Side-chain substitutions in a minibinder against a Dojkabacteria phosphohydrolase

The target is a response regulator receiver modulated metal dependent phosphohydrolase from Candidatus Dojkabacteria, represented by a sequence that may be a single domain of the protein: MSKDSNAVLIIEDEKDLLEKHSEIIKSGGYYCINFASGQKGLEYLSKNKGVIDIVVLDLFMDGLDGLDVLRAIKANPSKYGELPVIILTTVASEAIIKEAFESGASSYLLKSQVEKGGLTEELAKYT

The starting design is a helical minibinder of 64 residues: SKSREFKAKLYILMILLEEFKKEPSDELKNRIEELIKEIREIKPYSSPLNVKQREFDELVRAWQ

Folding the sequences together gives this model.
Amino acid sequence: MSKDSNAVLIIEDEKDLLEKHSEIIKSGGYYCINFASGQKGLEYLSKNKGVIDIVVLDLFMDGLDGLDVLRAIKANPSKYGELPVIILTTVASEAIIKEAFESGASSYLLKSQVEKGGLTEELAKYT
Amino acid sequence: SKSREFKAKLYILMILLEEFKKEPSDELKNRIEELIKEIREIKPYSSPLNVKQREFDELVRAWQ
């Protein structure tokens, strides 16, 4: 993977949305690696340290399974790396937003903000 | 931590500001202004190069 472009890992269990958001990430000039499973995303991170610069993560994977993924990444920097994690989700609850940041989230975006360029704008904050 | 609390409230503020643009209400206005006060109280020290603090200042400026 080239050092000239940042690499984004996106985890989203809805396949059509995963593909749509992956294409938006690529159009912003990023390499994009995607998984429909939090477990496979974590496995990739542990086997490929230093490859990924930013993680984009949906919370609504099998309930709130995405918070477990976030906690795993942030509790284990020697295993996964020191990675900014952007939450990208449909959930706008203040309580859940607070919990995401308490667990180490770097940003929190609504999926409705993607079409307004919100995702690529947010990615730029971490490059 | 205070950094995580700041970030959480900053992103809640951004979401509430977008909601206000779509459907203004006195209740939402009051929550936004309360949240701005809460954020100001979190940071006893700030760096002028802190990107998150600059983002907050810009949101407040646009709100006023």

All structures and binding outcomes described here are computed, and none comes from an experiment. The site on the target combines the nonpolar and aromatic side chains of I97, F101, Y108 and L110 with charged residues, including E94, K98, E102, E122 and K125. The binder's first helix meets this surface through R4, K7, A8, Y11, I12 and I15. From its second helix, R31 forms a salt bridge with target E94, and from its third, E55 forms one with target K125. Each trial makes one substitution in the incumbent, the best design so far, which is replaced only when a variant is predicted to bind better.

Trial 1 sets R4K against the incumbent, and predicted binding is a tie. Binder R4 lies against target F101 and E102 and donates a hydrogen bond to the E102 backbone. Lysine, also long and positively charged, reproduces these contacts, suggesting that arginine's guanidinium group is dispensable here. The incumbent keeps R4.

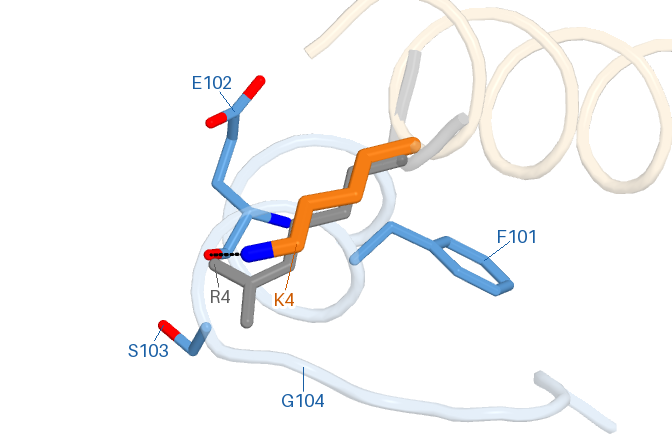
R4K near target F101 and E102, with the old side chain in gray, the new one in orange and target residues in blue. Throughout, dashed lines are the polar contacts of just the one model drawn; a bond that most other predictions lack is treated as absent in the text.

In trial 2, the effect of E55W is to lower predicted affinity sharply. Tryptophan replaces the carboxylate that pairs with target K125 by a bulky, neutral ring system, and the binder can no longer be placed on the target with confidence. Lost charge, added bulk or both may be responsible, and E55 stays.

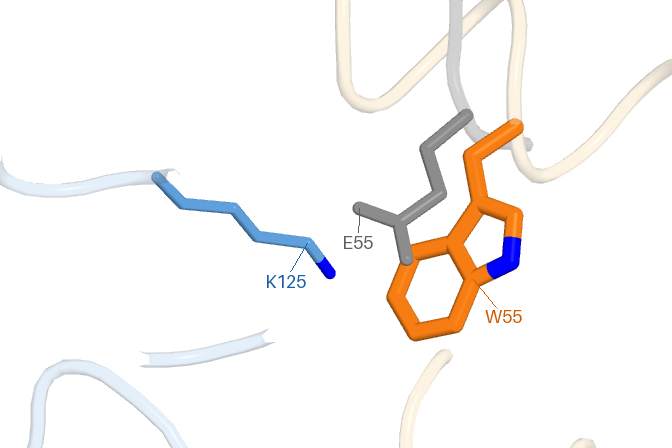
E55W shown with target K125.

The short version for Y11R, in trial 3, is that binding is expected to be much worse. Binder Y11 rests against target F101, S107, Y108 and E122, with hydrogen bonds to S107 and E122. Arginine could in principle pair with that glutamate, yet no reliable complex emerges. A flexible, charged chain appears to be a poor replacement for a ring among aromatic neighbors.

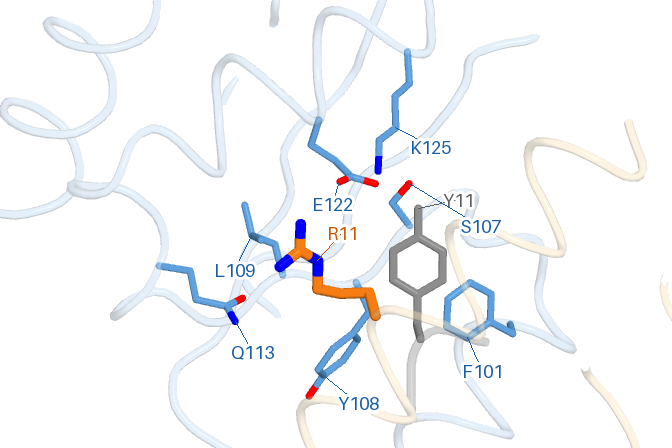
Y11R among target F101, S107, Y108 and E122.

Per the model, E18Y in trial 4 probably does little to alter affinity. Binder E18, on the first helix, only grazes target K116, whereas tyrosine contacts target S112 and Q113 and hydrogen bonds to the S112 backbone. Meanwhile, binder R4 loses its contact with target F101. The gain and loss may offset each other, and the substitution is not adopted.

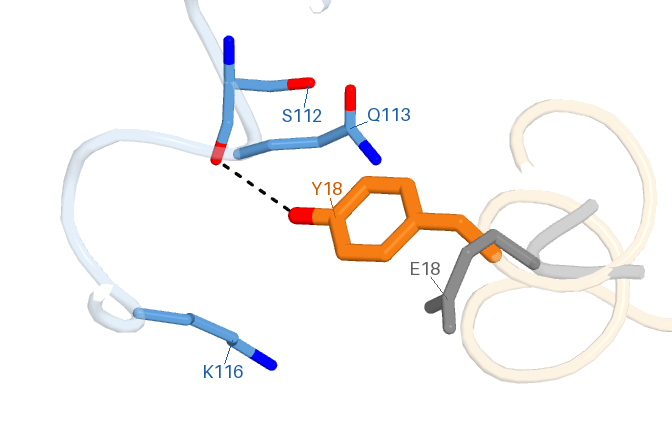
E18Y with target S112, Q113 and K116.

In trial 5, E55D is predicted to be neutral for binding relative to the incumbent. Aspartate is one methylene shorter than glutamate but preserves the salt bridge to target K125. Set beside the tryptophan result, this suggests that an acidic group matters more than its exact reach. With no advantage to the variant, E55 remains.

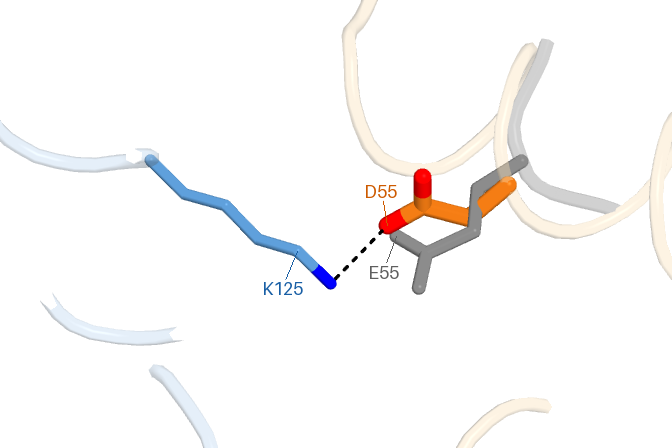
E55D shown with target K125.

Trial 6 compares Y11G with the incumbent, and the computed advantage lies heavily with the incumbent. Glycine removes both the ring that meets target F101 and Y108 and the hydroxyl available to target S107 and E122, and the binding mode becomes uncertain. Glycine also tends to destabilize helices, which may add to the cost.

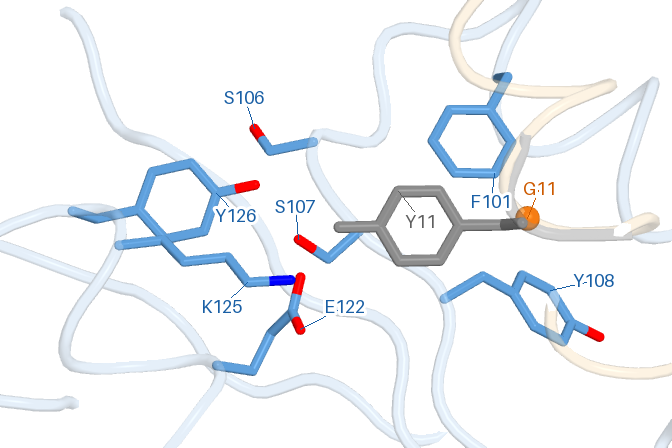
Y11G laid onto the earlier design's pose, with target F101, S107, Y108 and E122.

What A8E does in trial 7 is reduce modelled affinity by a large margin. The small methyl group of binder A8 sits against target K98 and F101. Although glutamate might seem a natural partner for the lysine, the variant has no dependable docked position. A plausible reading is that the helix approaches too closely here to admit a longer, charged side chain.

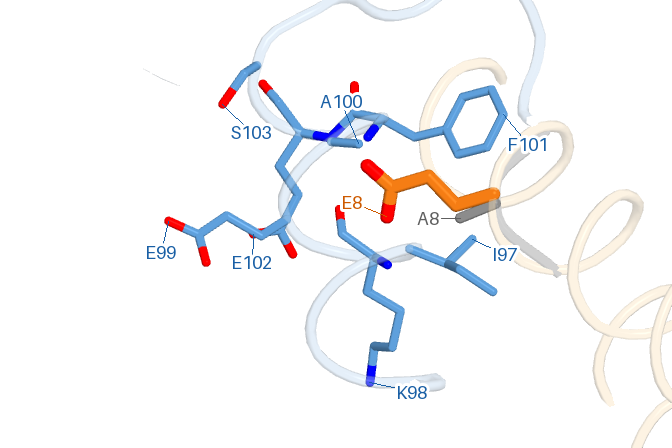
A8E superimposed on the earlier design's pose, near target I97, K98, F101 and E102.

For R31Y in trial 8, the prediction in brief is far worse binding. Binder R31 reaches from the second helix to form a salt bridge with target E94. Tyrosine cannot supply the positive charge, and the complex is no longer confidently predicted. The ion pair therefore seems important, although this substitution changes shape as well as charge.

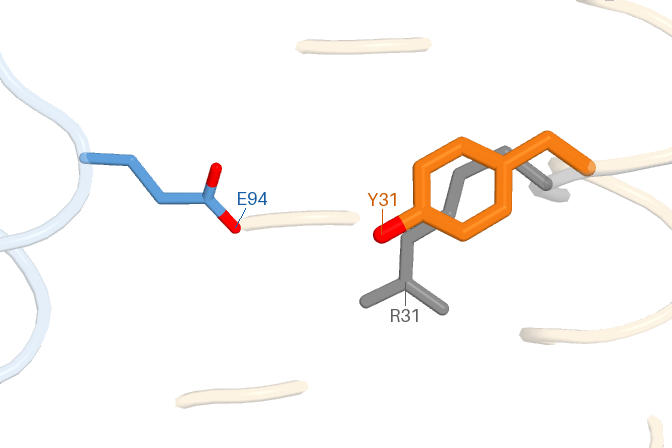
R31Y shown with target E94.

According to the model, Y11N in trial 9 probably lowers affinity greatly. Asparagine can form hydrogen bonds, but it is likely too short to reproduce those of tyrosine with target S107 and E122, and it offers little surface to target F101 and Y108. No convincing bound arrangement is found, so polarity alone appears insufficient.

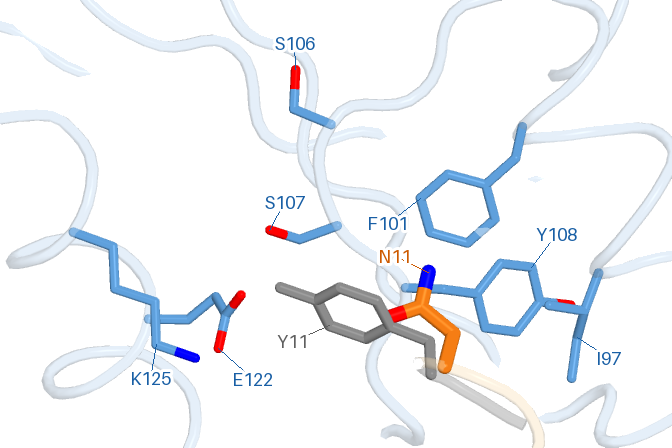
Y11N overlaid on the earlier design's pose, with target F101, S107, Y108 and E122.

In trial 10, L16Y is expected to be beneficial for binding relative to the incumbent. Binder L16, on the first helix, makes only marginal contact with target E94. Tyrosine lies against that glutamate and hydrogen bonds to it, so its longer reach and polar tip probably suit this charged part of the site better than leucine does. L16Y is carried forward in the new incumbent.

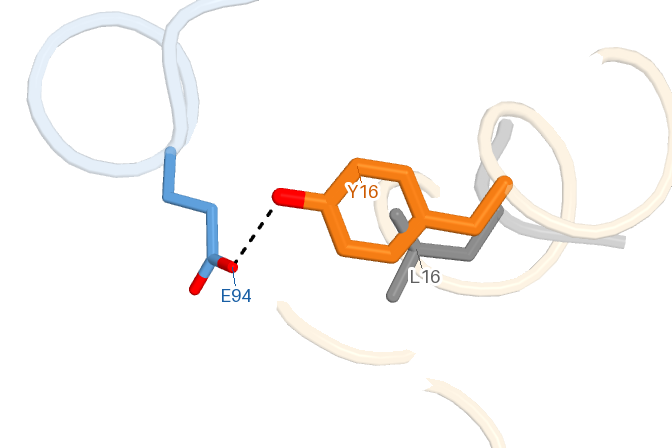
L16Y shown with target E94.

Trial 11 sets E55Y against this incumbent, which holds a large advantage in predicted binding. The salt bridge to target K125 is no longer possible, and the binder's placement becomes unreliable. Both neutral aromatic residues tried here fare badly while aspartate is tolerated, which supports a need for negative charge without excluding a penalty for bulk.

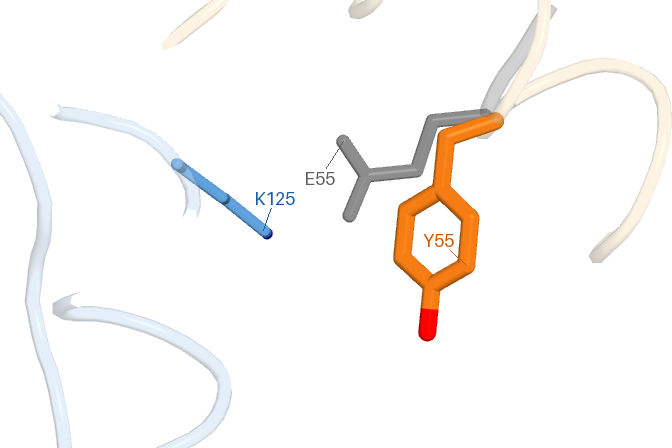
E55Y laid onto the earlier design's pose, with target K125.

The effect of Y11L in trial 12's neighboring series of substitutions is taken up below, after Q53S, which in trial 12 leaves computed affinity about unchanged. Neither glutamine nor serine at this third-helix position has a persistent contact with the target. Elsewhere, binder S1 gains a backbone hydrogen bond to target E102, and a close approach between the positive charges of binder R31 and target K98 disappears. These shifts bring no clear benefit, and Q53 stays.

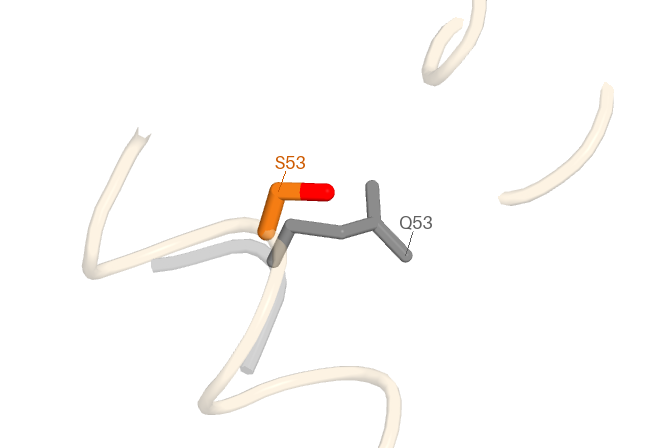
Q53S, with no target residue close enough to be drawn.

In short, Y11L in trial 13 is predicted to bind much worse. Leucine is hydrophobic and favors helices, but it lacks both a flat ring to set against target F101 and Y108 and a hydroxyl for target S107 and E122. As with arginine, glycine and asparagine, no well-defined complex results. The position seems to need tyrosine's combination of properties, though these variants do not separate the ring's contribution from the hydroxyl's.

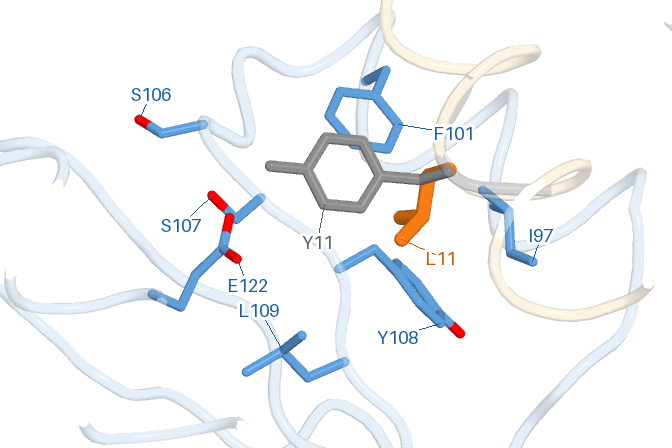
Y11L superimposed on the earlier design's pose, with target F101, S107, Y108 and E122.

Per the model, A8K in trial 14 probably causes a large drop in affinity. Where alanine fits against target K98 and F101, lysine introduces a long chain and a like charge, and the bound geometry becomes doubtful. Because glutamate also fares badly, limited room or the cost of burying a charge is a more consistent explanation than repulsion alone.

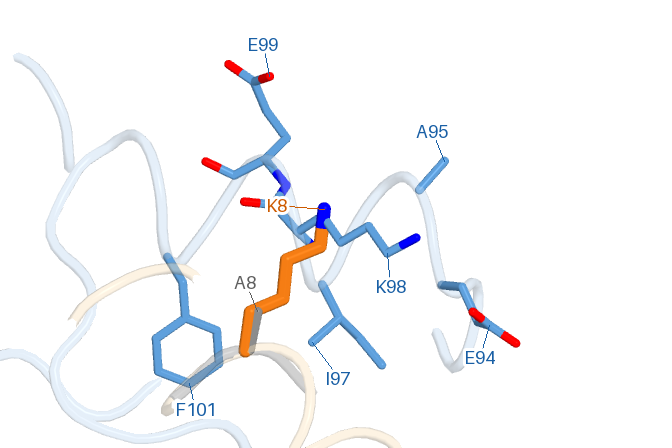
A8K overlaid on the earlier design's pose, near target E94, I97, K98 and F101.

In trial 15, K7L is predicted to benefit binding relative to the incumbent. Both side chains contact target F101 from the first helix, but leucine presents an uncharged, branched surface that may suit the ring better. Binder K52, on the third helix, also gains hydrogen bonds to target Y126 and the backbone of target S106, so part of the gain may be indirect. K7L joins L16Y in the incumbent.

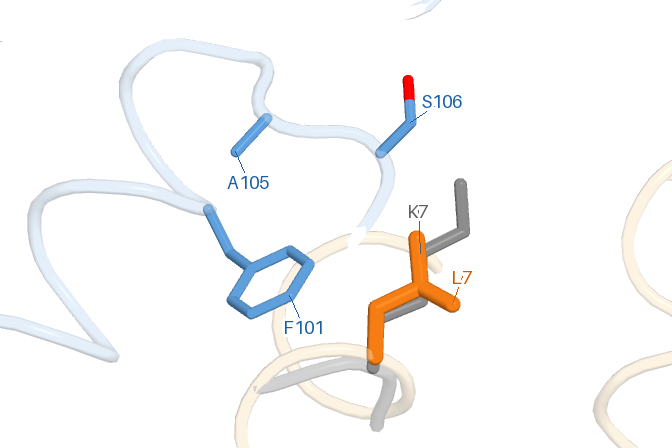
K7L with target F101, A105 and S106.

Trial 16 compares K37S with the incumbent, and the two are about level in modelled binding. This second-helix position makes no sustained contact with the target as either lysine or serine, which is consistent with the lack of effect. K37 is retained.

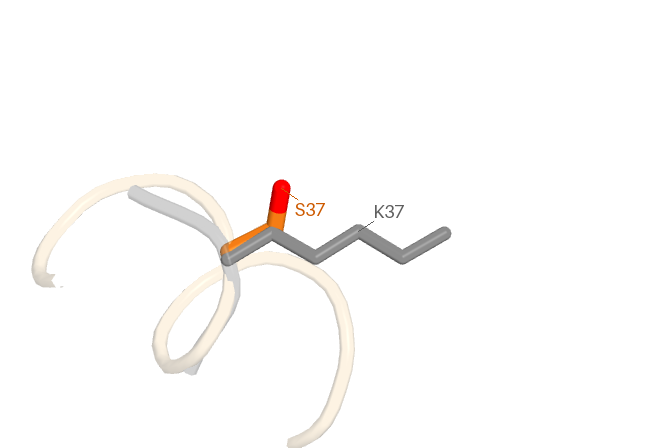
K37S, with no target residue near enough to appear.

What I12V does in trial 17 is lower predicted affinity steeply. Binder I12 fits against target E94, I97 and K98. Valine, one carbon smaller, still touches E94 and I97 but no longer reaches K98, and binder A8 loses its contact with that lysine too. Even a conservative shortening thus appears to loosen the fit across adjacent turns of the helix.

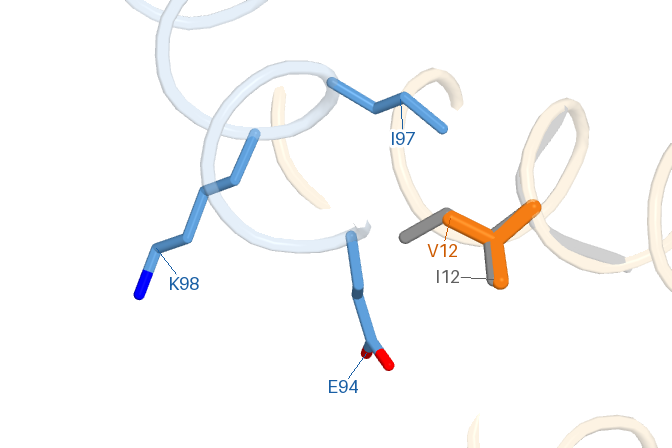
I12V with target E94, I97 and K98.

The short version for L7H, in trial 18, is worse predicted binding. Histidine keeps leucine's contact with target F101 and also touches target S106, hydrogen bonding to its backbone. However, binder K52 loses its hydrogen bonds to target S106 and Y126. Of the residues tried at position 7, only leucine is accompanied by those bonds, suggesting that a nonpolar side chain both suits F101 and leaves the nearby polar groups available to K52. L7 stays.

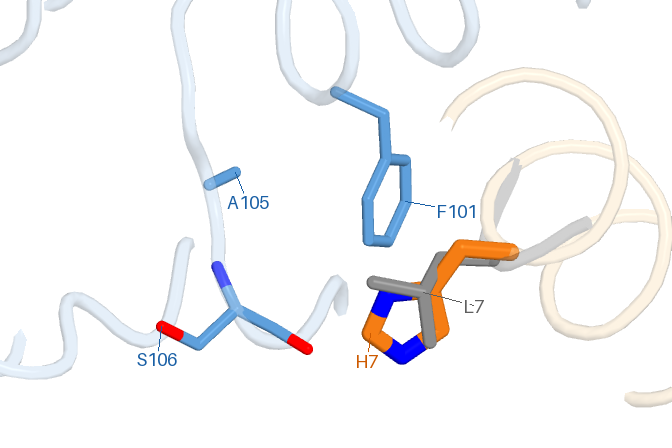
L7H with target F101, A105 and S106.

According to the model, I39A in trial 19 probably boosts affinity. Neither isoleucine nor alanine at this second-helix position contacts the target consistently, so the contacts do not explain the result. Alanine's high helix propensity or a change in the binder's internal packing could contribute, but both are conjecture. I39A is carried forward.

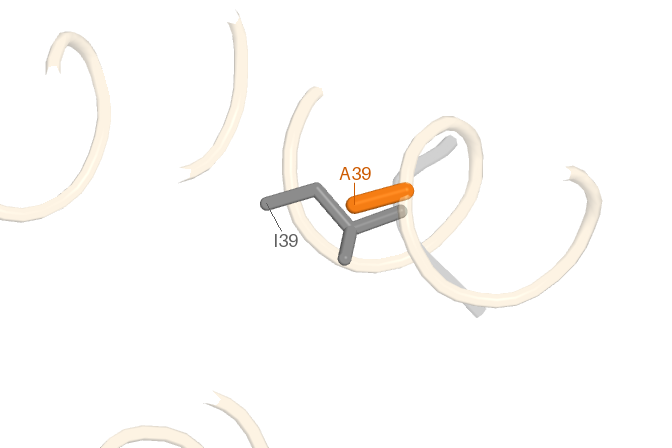
I39A, with no target residue close enough to be shown.

The best design overall carries K7L, L16Y and I39A. It has a confidently modelled interface and is predicted to bind far better than the starting design. Its sequence is: SKSREFLAKLYILMIYLEEFKKEPSDELKNRIEELIKEAREIKPYSSPLNVKQREFDELVRAWQ

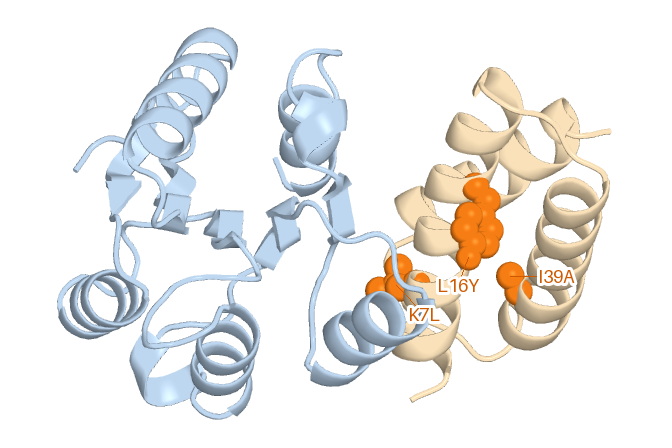
The whole final complex, with the target in pale blue, the binder in pale orange and the side chains changed by K7L, L16Y and I39A as orange spheres.

For this target, the predictions favor a binder whose first helix fits closely over target I97, K98, F101 and Y108. Tyrosine at binder position 11 supplies aromatic packing along with hydrogen bonds to target S107 and E122. Position 8 favors the small alanine, and position 12 the full length of isoleucine. Leucine is preferred at position 7, against target F101, and tyrosine at position 16, where it can hydrogen bond to target E94. Position 4 accepts arginine or lysine. Binder I15 contacts target L110, but its importance is untested.

Around this helix, the predictions favor complementary polar groups: arginine at binder position 31 for target E94, either acidic residue at position 55 for target K125, and a binder K52 able to reach target S106 and Y126. Alanine is favored at binder position 39 for reasons the interface does not reveal. The predictions argue against replacing binder Y11, placing long charged residues at position 8, shortening position 12, putting histidine at position 7, or exchanging the salt-bridging residues at positions 31 and 55 for neutral aromatic ones.